Designing a minibinder against a Sphingomonadaceae ester cyclase

Our target was an ester cyclase from Sphingomonadaceae.

Target sequence: MSDLESIYRRYLAQCNERKFDELGEFMHDQLQLNGKAISRAGFADRLHSLIDAVPDFRWDLIDLVSSGCKLAVRNRTSGTPRTQWQGVEPNGNSVAVTELVFYTYRDGKIAEIWVLFDLAAIRAQLS

Starting minibinder: MSEEELKRRAEEEEKALLKLKAKVREKLKEVLKEEYGAEYVAILFPDDDGELVKADFVDEEGNRYRVKILEIEFEGENIEDLKDVKIKDIEVER

In silico complex, binder last:
């Protein structure tokens, strides 16, 4: 298991435990999210908003590849949305969809995140 | 001030900000539930000072609302003793 793989698994465990306000071990205080600058506090707030919308949300790591300071991840994300999520209204159904993420690490911490959810699957499952 | 001391202060400020946001988030949810009939509430704080706090919520009848909170009043200045949050005005988006 690569160093980035073990670090990422601990990070993901903290996210599943909702420890979003304790991410300083894993990410810089300023980072890029999908091409836009955001603080670690702002990123944590977005994660809190995600749990507001999908209280039982869970990340399950399916696959990852690392090379140098880059990490590519495929997660299964699941939960039962209670409010709008990813632009899609809830209907009482649970969803399980793929999340693809590209991370760039700098000095052992996340500096850049590119994340994409399978929006077509979300729409199909909540239709 | 040393670079290490600046980093420690920044971390303390970040922790304080996160505590404040958590308290405000819970108070806003309480107001939306009690005064606007919300059953489920998601709050998003803006990244930029000029943007409004947003909420997505669903009432007990399943009606869905997307709102921008135009004005919020706070009671209390101590994070641990924040007593009340009042929503003074909202804008509904559909």
């Amino acid at each position: 298991m690569s160093d980035l793989e073990s670090i990422y698994r601990r990070y993901l465990a903290q996210c599943n435990e909702r420890k979003f306000d304790e991410l300083g071990e894993f990410m810089h205080d300023q980072l890029q999210l999908n091409g836009k600058a955001i603080s670690r506090a702002g990123f944590a707030d977005r994660l809190h908003s995600l749990i507001d919308a999908v209280p039982d949300f869970r990340w399950d790591l399916i696959d990852l590849v690392s090379s140098g300071c880059k990490l590519a991840v495929r997660n299964r994300t699941s939960g039962t949305p209670r409010t709008q999520w990813q632009g899609v209204e809830p209907n009482g159904n649970s969803v399980a969809v793929t999340e693809l993420v590209f991370y760039t690490y700098r000095d052992g911490k996340i500096a850049e995140i590119w994340v994409l959810f399978d929006l077509a699957a979300i729409r199909a499952q909540l239709s | 001030m040393s670079e290490e001391e600046l980093k420690r202060r920044a971390e303390e400020e970040e922790k304080a900000l996160l505590k404040l946001k958590a308290k405000v988030r819970e108070k806003l949810k309480e107001v939306l539930k009690e005064e606007y009939g919300a059953e489920y509430v998601a709050i998003l704080f803006p990244d930029d000072d000029g943007e409004l706090v947003k909420a997505d919520f669903v009432d007990e009848e399943g009606n869905r609302y997307r709102v921008k909170i135009l004005e919020i009043e706070f009671e209390g200045e101590n994070i641990e003793d924040l007593k009340d949050v009042k929503i003074k005005d909202i804008e509904v988006e559909r």

Every structure and binding effect here is a model prediction, so experiments might tell a different story.

1. We began with V58D, in the binder's second strand, where Val58 lay against the target's Thr83. In this candidate, the predicted interaction was weakened. Asp58 formed a salt bridge with the target's Arg82, but the binder shifted, losing its bridges to Arg40 and Asp52. The new charge pair apparently did not repay that rearrangement.

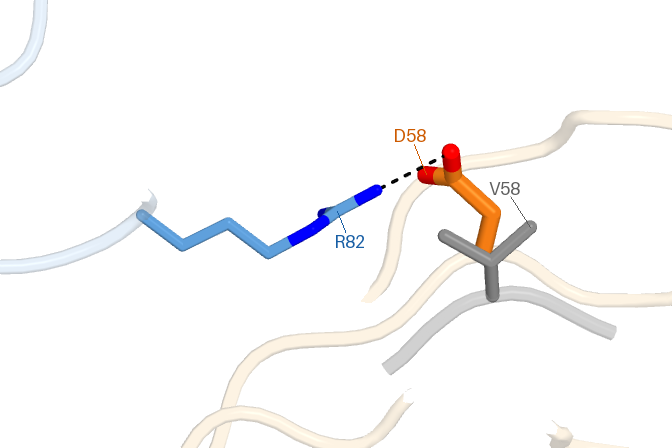
V58D near the target's Arg82, with the old side chain gray, the new one orange and target residues blue. Here and below, any dashes link polar atoms that lie close in one sampled model; the text follows the consensus of the predictions, so the two can differ.

2. Next came R25K, Y40D and R64W. The binder's Arg25, in its first helix, bridged the target's Asp45 and Asp52 and rested on His48. From the strands, Tyr40 touched the target's Arg82 and Arg64 paired with Glu89. Together, the replacements sharply reduced predicted binding. No reliable pose emerged, and we could not single out a cause.

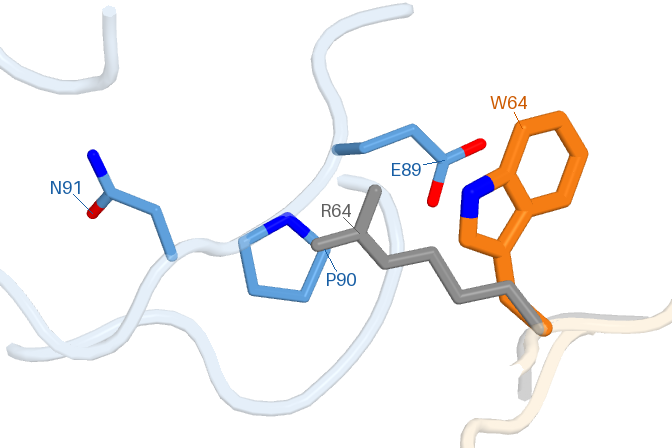
R64W, overlaid on the earlier pose, with the target's Glu89, Pro90 and Asn91.

3. L44R changed a first-strand leucine that only grazed the target's Asp45, Arg46 and Ser49. Against the starting design, this candidate was predicted to bind tighter, and it became the best design so far. Arg44 merely brushed Ser49, but the binder's Lys21 gained a salt bridge to Asp45 while Phe45 lost its backbone hydrogen bond there. The benefit may have been indirect.

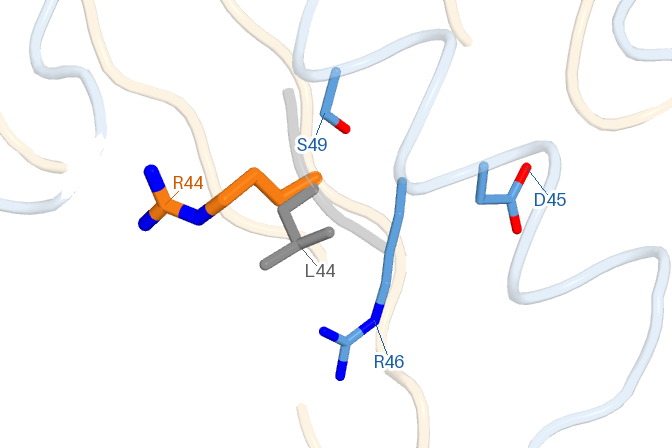
L44R with the target's Asp45, Arg46 and Ser49.

4. K21R then replaced that helical lysine, now paired with the target's Asp45. The candidate was expected to gain affinity, and we carried it forward. Arg21 made only glancing contact with the target. The binder's Arg44 instead bridged Asp45 and packed against Ser49, though it sat near the positive Arg46, which lost its bridge to the binder's Asp47. Again, the effect seemed indirect.

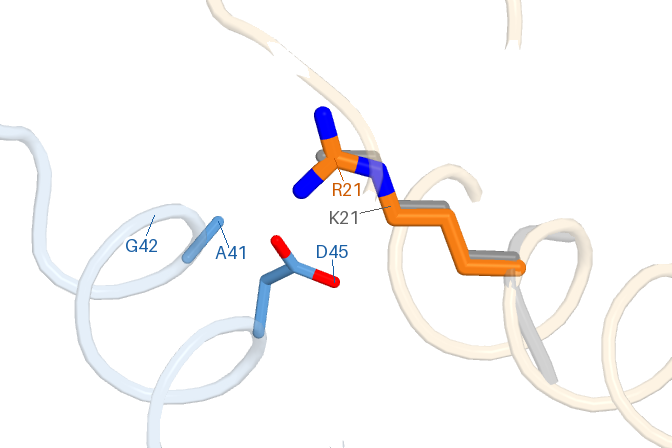
K21R with the target's Ala41, Gly42 and Asp45.

5. R21T shortened the same side chain, which skimmed the target's Ala41, Gly42 and Asp45. The modelled interaction was preserved, and we kept Arg21. Thr21 had no lasting contact, and the binder's Arg44 let go of Asp45, while its Asp47 and Val58 regained the target's Arg46 and Thr83. These exchanges may have balanced, so position 21 did not seem to require a positive charge.

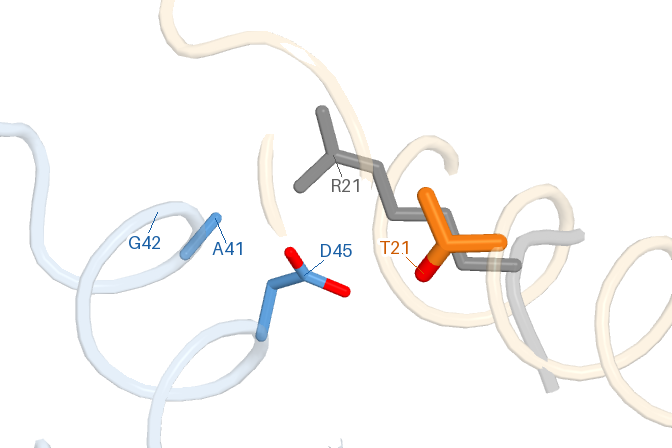
R21T with the target's Ala41, Gly42 and Asp45.

6. Now we combined A42S, I43V and R64S. In the binder's first strand, Ala42 touched the target's Ala53 and Thr83, and the Ile43 backbone hydrogen-bonded to Ser49 and Asp52. In its third strand, Arg64 lay on the target's Gln84 and bridged Glu89. The combination improved predicted binding and became the best design so far. Ser42 added packing on Asp52 and a hydrogen bond to Thr83, Val43 kept the backbone bonds, and Ser64 hydrogen-bonded to Glu89. Small hydroxyl side chains plausibly suited these polar partners, but no replacement was tested alone.

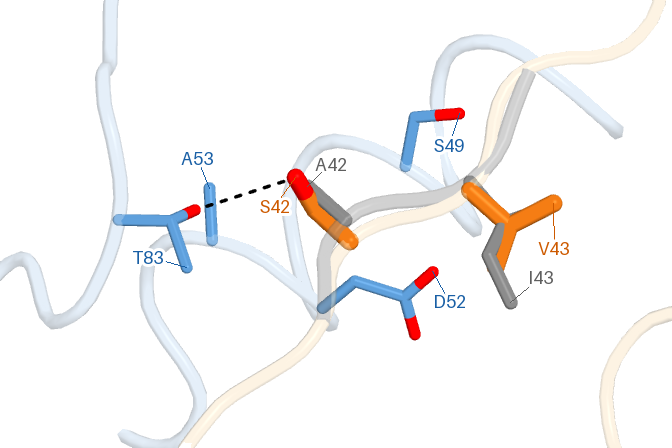
A42S and I43V with the target's Ser49, Asp52, Ala53 and Thr83.

7. Y40T, F45R and D47E came together. The binder's Tyr40 rested on the target's Arg82. In the loop after that strand, Phe45 held the target's Asp45 through packing and a backbone hydrogen bond, and Asp47 bridged Arg46. This candidate was predicted to bind far more weakly, with no dependable pose. Losing both aromatic rings may have mattered, though the effects could not be separated.

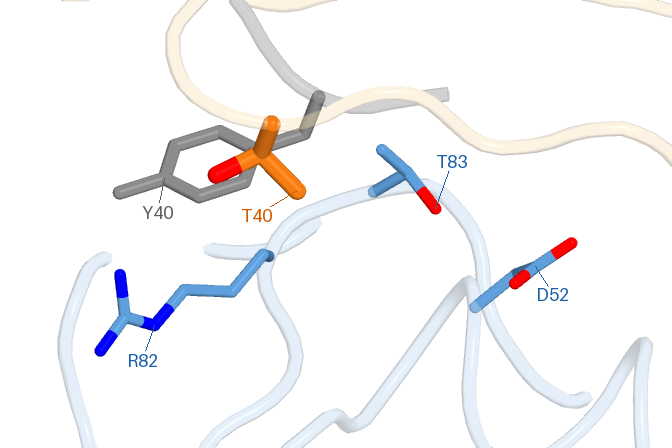
Y40T with the target's Asp52, Arg82 and Thr83.

8. D56S removed a second-strand charge that just reached the target's Thr83 and Gln84. The candidate was expected to keep the same affinity, and Asp56 stayed. Ser56 was equally peripheral, while the binder's Ser42 moved its hydrogen bond from Thr83 to the Ser49 backbone. The charge appeared to contribute little.

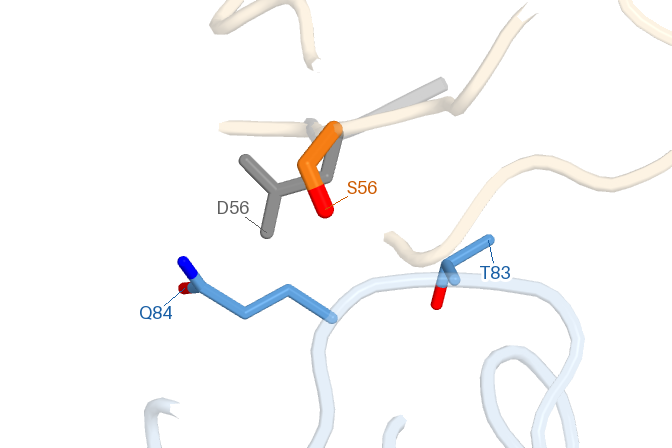
D56S with the target's Thr83 and Gln84.

9. R25T replaced the helical arginine that bridged the target's Asp45 and Asp52, lay on His48 and now also hydrogen-bonded to Ser49. The predicted interaction was greatly weakened, and the binder found no convincing placement. A short, neutral threonine presumably could not span this acidic stretch of target helix.

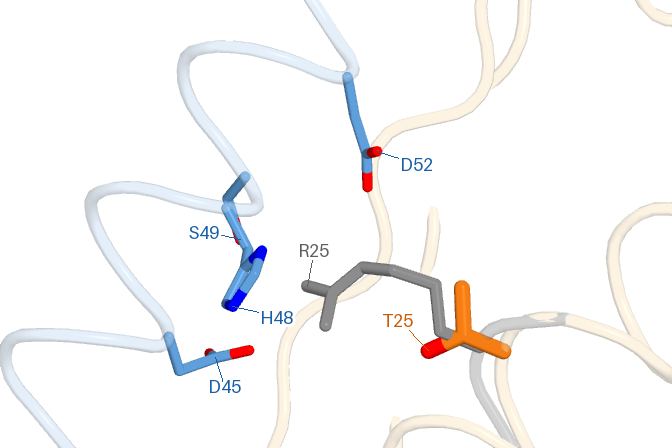
R25T, overlaid on the earlier pose, with the target's Asp45, His48, Ser49 and Asp52.

10. With R66V, we changed a third-strand arginine that hydrogen-bonded to the target's Gln84. This reduced predicted binding. Val66 made no steady contact, the binder's Ser42 lost its hold on Asp52, Ala53 and Thr83, and its Glu93 approached the like-charged Glu89. Arginine's long polar reach probably helped seat this edge of the sheet.

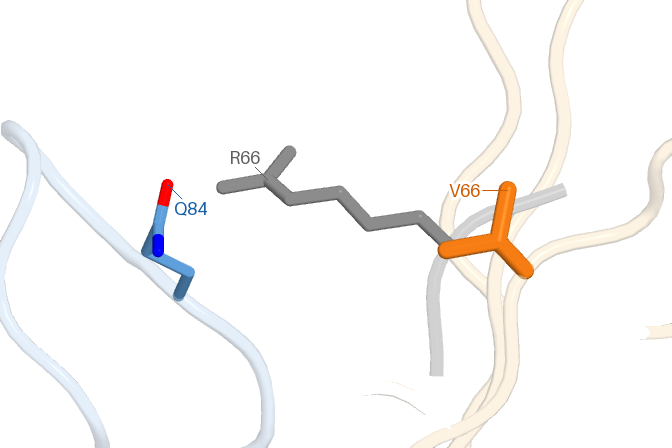
R66V with the target's Gln84.

11. V43H altered the strand residue whose backbone bonded to the target's Ser49 and Asp52. Against the best design so far, the candidate was predicted to bind much more weakly. Its pose was unresolved. Isoleucine and valine had both supported those bonds, suggesting that a hydrophobic, beta-branched side chain held the strand in place better than histidine.

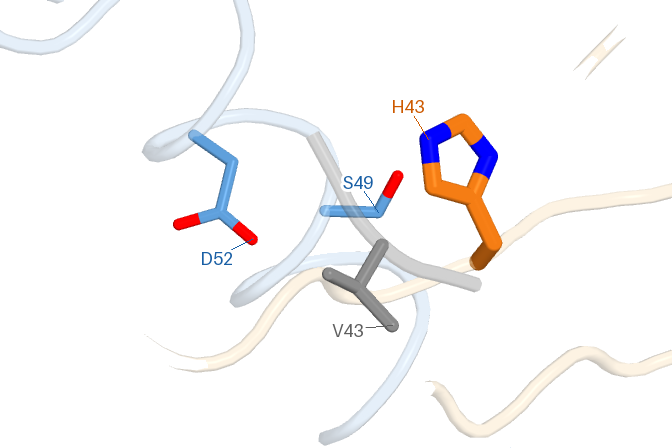
V43H with the target's Ser49 and Asp52.

12. Then came R25K, V41H and R44D. The binder's Arg25 spanned the target's Asp45 and Asp52, while in the first strand Val41 grazed Asp52 and Thr83, and Arg44 sat near Arg46. The candidate was expected to lose much of its affinity. No trustworthy pose remained, so any benefit from relieving the repulsion with Arg46 was hidden.

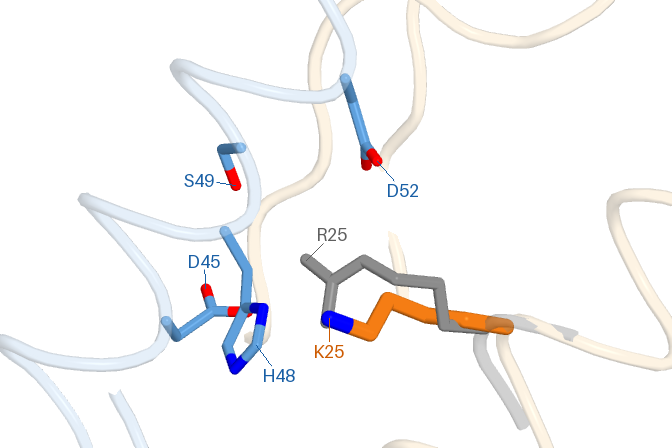
R25K, overlaid on the earlier pose, with the target's Asp45, His48, Ser49 and Asp52.

13. We next tried K29N, D56F and R66Y. The binder's helical Lys29 bridged the target's Asp52, Asp56 skirted Thr83 and Gln84, and Arg66 bonded to Gln84. The modelled interaction was severely weakened, leaving no credible arrangement. Removing a salt bridge or crowding the target's polar loop with rings could each have contributed.

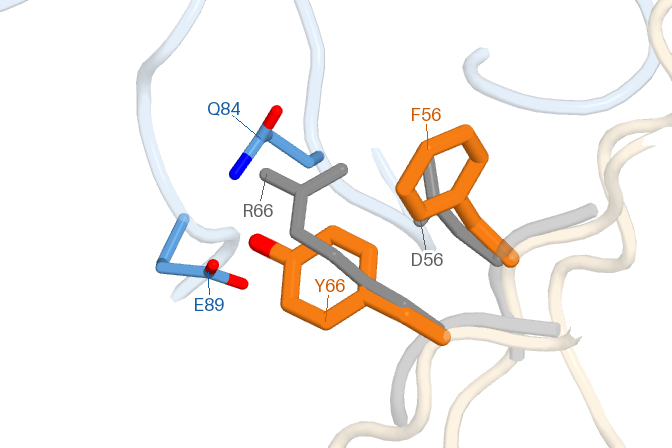
D56F and R66Y, overlaid on the earlier pose, with the target's Gln84 and Glu89.

14. V41T put a hydroxyl on a strand valine that hardly met the target's Asp52 and Thr83. It cut predicted binding drastically, and no reliable pose survived. The contacts did not explain this. Since histidine here had also accompanied a large loss, the binder's own packing may have needed a nonpolar residue.

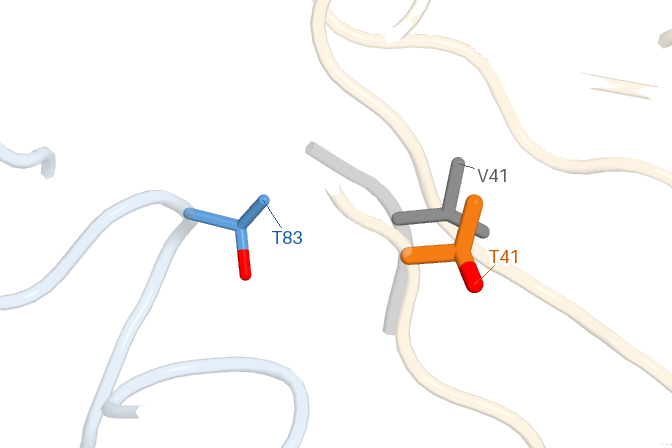
V41T with the target's Thr83.

15. Now we tried R25K alone, at the arginine engaging the target's Asp45, His48, Ser49 and Asp52. This candidate was predicted to bind far more weakly. Lys25 retained only the Asp52 bridge, and the binder also lost contacts with the target's Arg40 and Asp21 and a backbone bond to Asp52. Charge alone seemed insufficient: arginine's broad guanidinium group can serve several partners at once. This replacement might also have accounted for the losses in candidates 2 and 12.

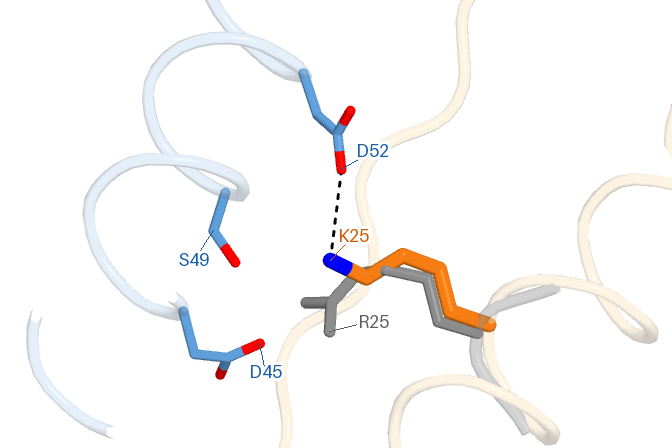
R25K, with the old binder overlaid on the new pose, beside the target's Asp45, Ser49 and Asp52.

16. F45L trimmed the loop phenylalanine that packed against and backbone-bonded to the target's Asp45. The candidate was expected to lose a great deal of affinity. Leu45 settled on Arg46 instead, and the binder shifted, losing contacts with the target's Arg40, Asp21 and Ala53. The flat ring may have steadied the loop in a way leucine could not.

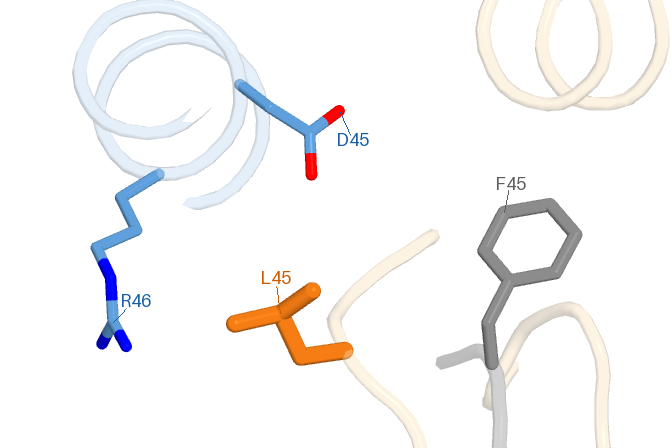
F45L, with the old binder overlaid on the new pose, beside the target's Asp45 and Arg46.

17. L18M changed a first-helix leucine lying against the target's Asp21 and Ala41. The predicted interaction was preserved, and we retained Leu18. Methionine touched the same residues, suggesting that either medium-sized hydrophobic side chain could fill this spot.

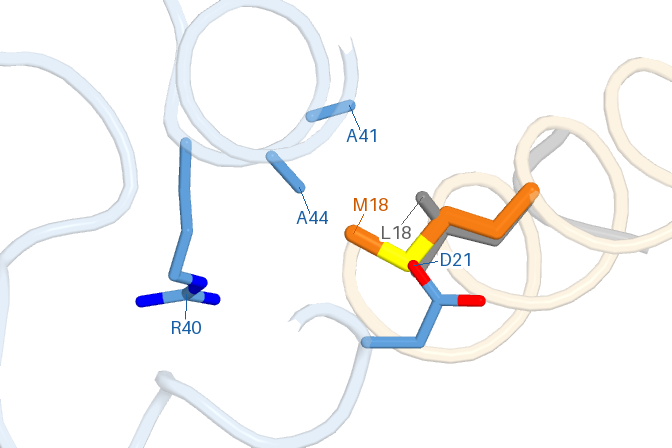
L18M with the target's Asp21, Arg40, Ala41 and Ala44.

18. E14Q neutralized a glutamate in that helix, which bridged the target's Arg40. This lowered predicted binding. Gln14 instead packed on the target's Ala41 and bonded to its backbone, while the binder's Glu11 neared the target's like-charged Asp29. A neutral hydrogen bond apparently could not replace the salt bridge.

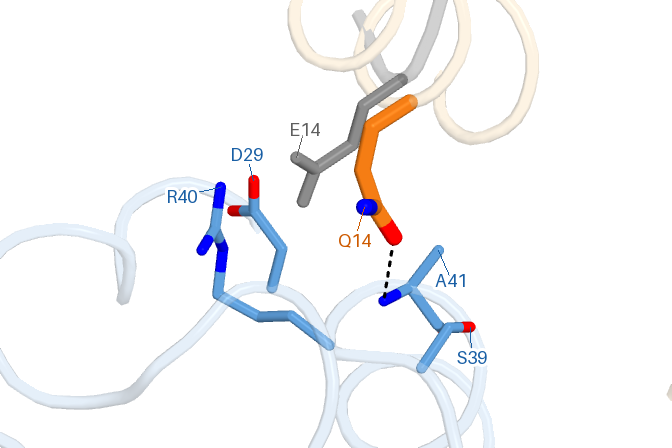
E14Q with the target's Asp29, Ser39, Arg40 and Ala41.

19. We also combined L18T, F45L and D47Q, at binder residues touching the target's Asp21 and Ala41, Asp45, and Arg46, respectively. Against the best design so far, the candidate was predicted to bind much more weakly. Thr18 lost Ala41, and Gln47 traded the Arg46 bridge for a backbone bond to Gly42. Leu45 kept the Asp45 contacts this time, so those alone did not ensure a good outcome. F45L had been costly by itself, leaving the other replacements' share uncertain.

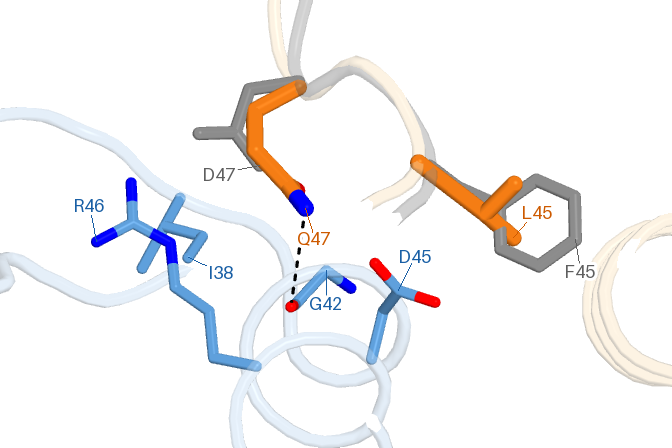
D47Q and F45L with the target's Ile38, Gly42, Asp45 and Arg46.

The best design overall was candidate 6, carrying K21R, A42S, I43V, L44R and R64S. It had a confidently modelled interface and was predicted to bind far better than the start.

Final sequence: MSEEELKRRAEEEEKALLKLRAKVREKLKEVLKEEYGAEYVSVRFPDDDGELVKADFVDEEGNSYRVKILEIEFEGENIEDLKDVKIKDIEVER

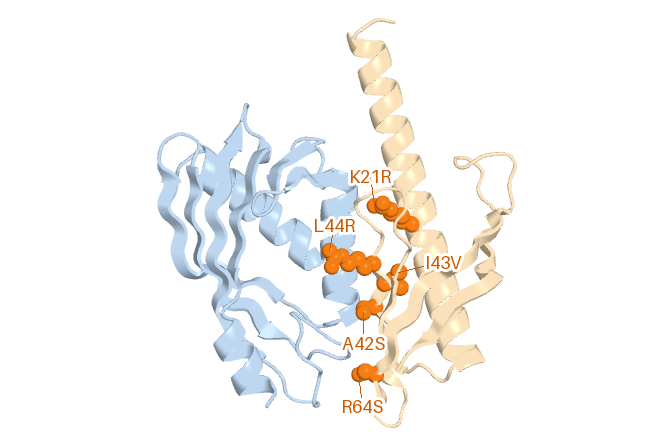
The final complex, with the target pale blue, the binder pale orange and side chains that differ from the start as orange spheres.

So what did this target want? The predictions favored a binder centered on the target helix bearing Asp45, Ser49 and Asp52. On the binder, that meant arginine at 25 to span both aspartates, Lys29 alongside, a beta-branched hydrophobic residue at 43 presenting its backbone, valine at 41 and phenylalanine at 45. Around that center, they favored a negative charge at 14 for the target's Arg40, leucine or methionine at 18, and arginine at 66 for the target's Gln84. Arginine beat leucine at 44, while serines at 42 and 64 were supported only as part of a combination. Positions 21 and 56 allowed some variation.

The predictions argued against lysine or threonine at 25, polar residues at 41 or 43, leucine at 45 and aspartate at 58. Even conservative replacements could be costly, and a new contact was no bargain when it came with the loss of established ones.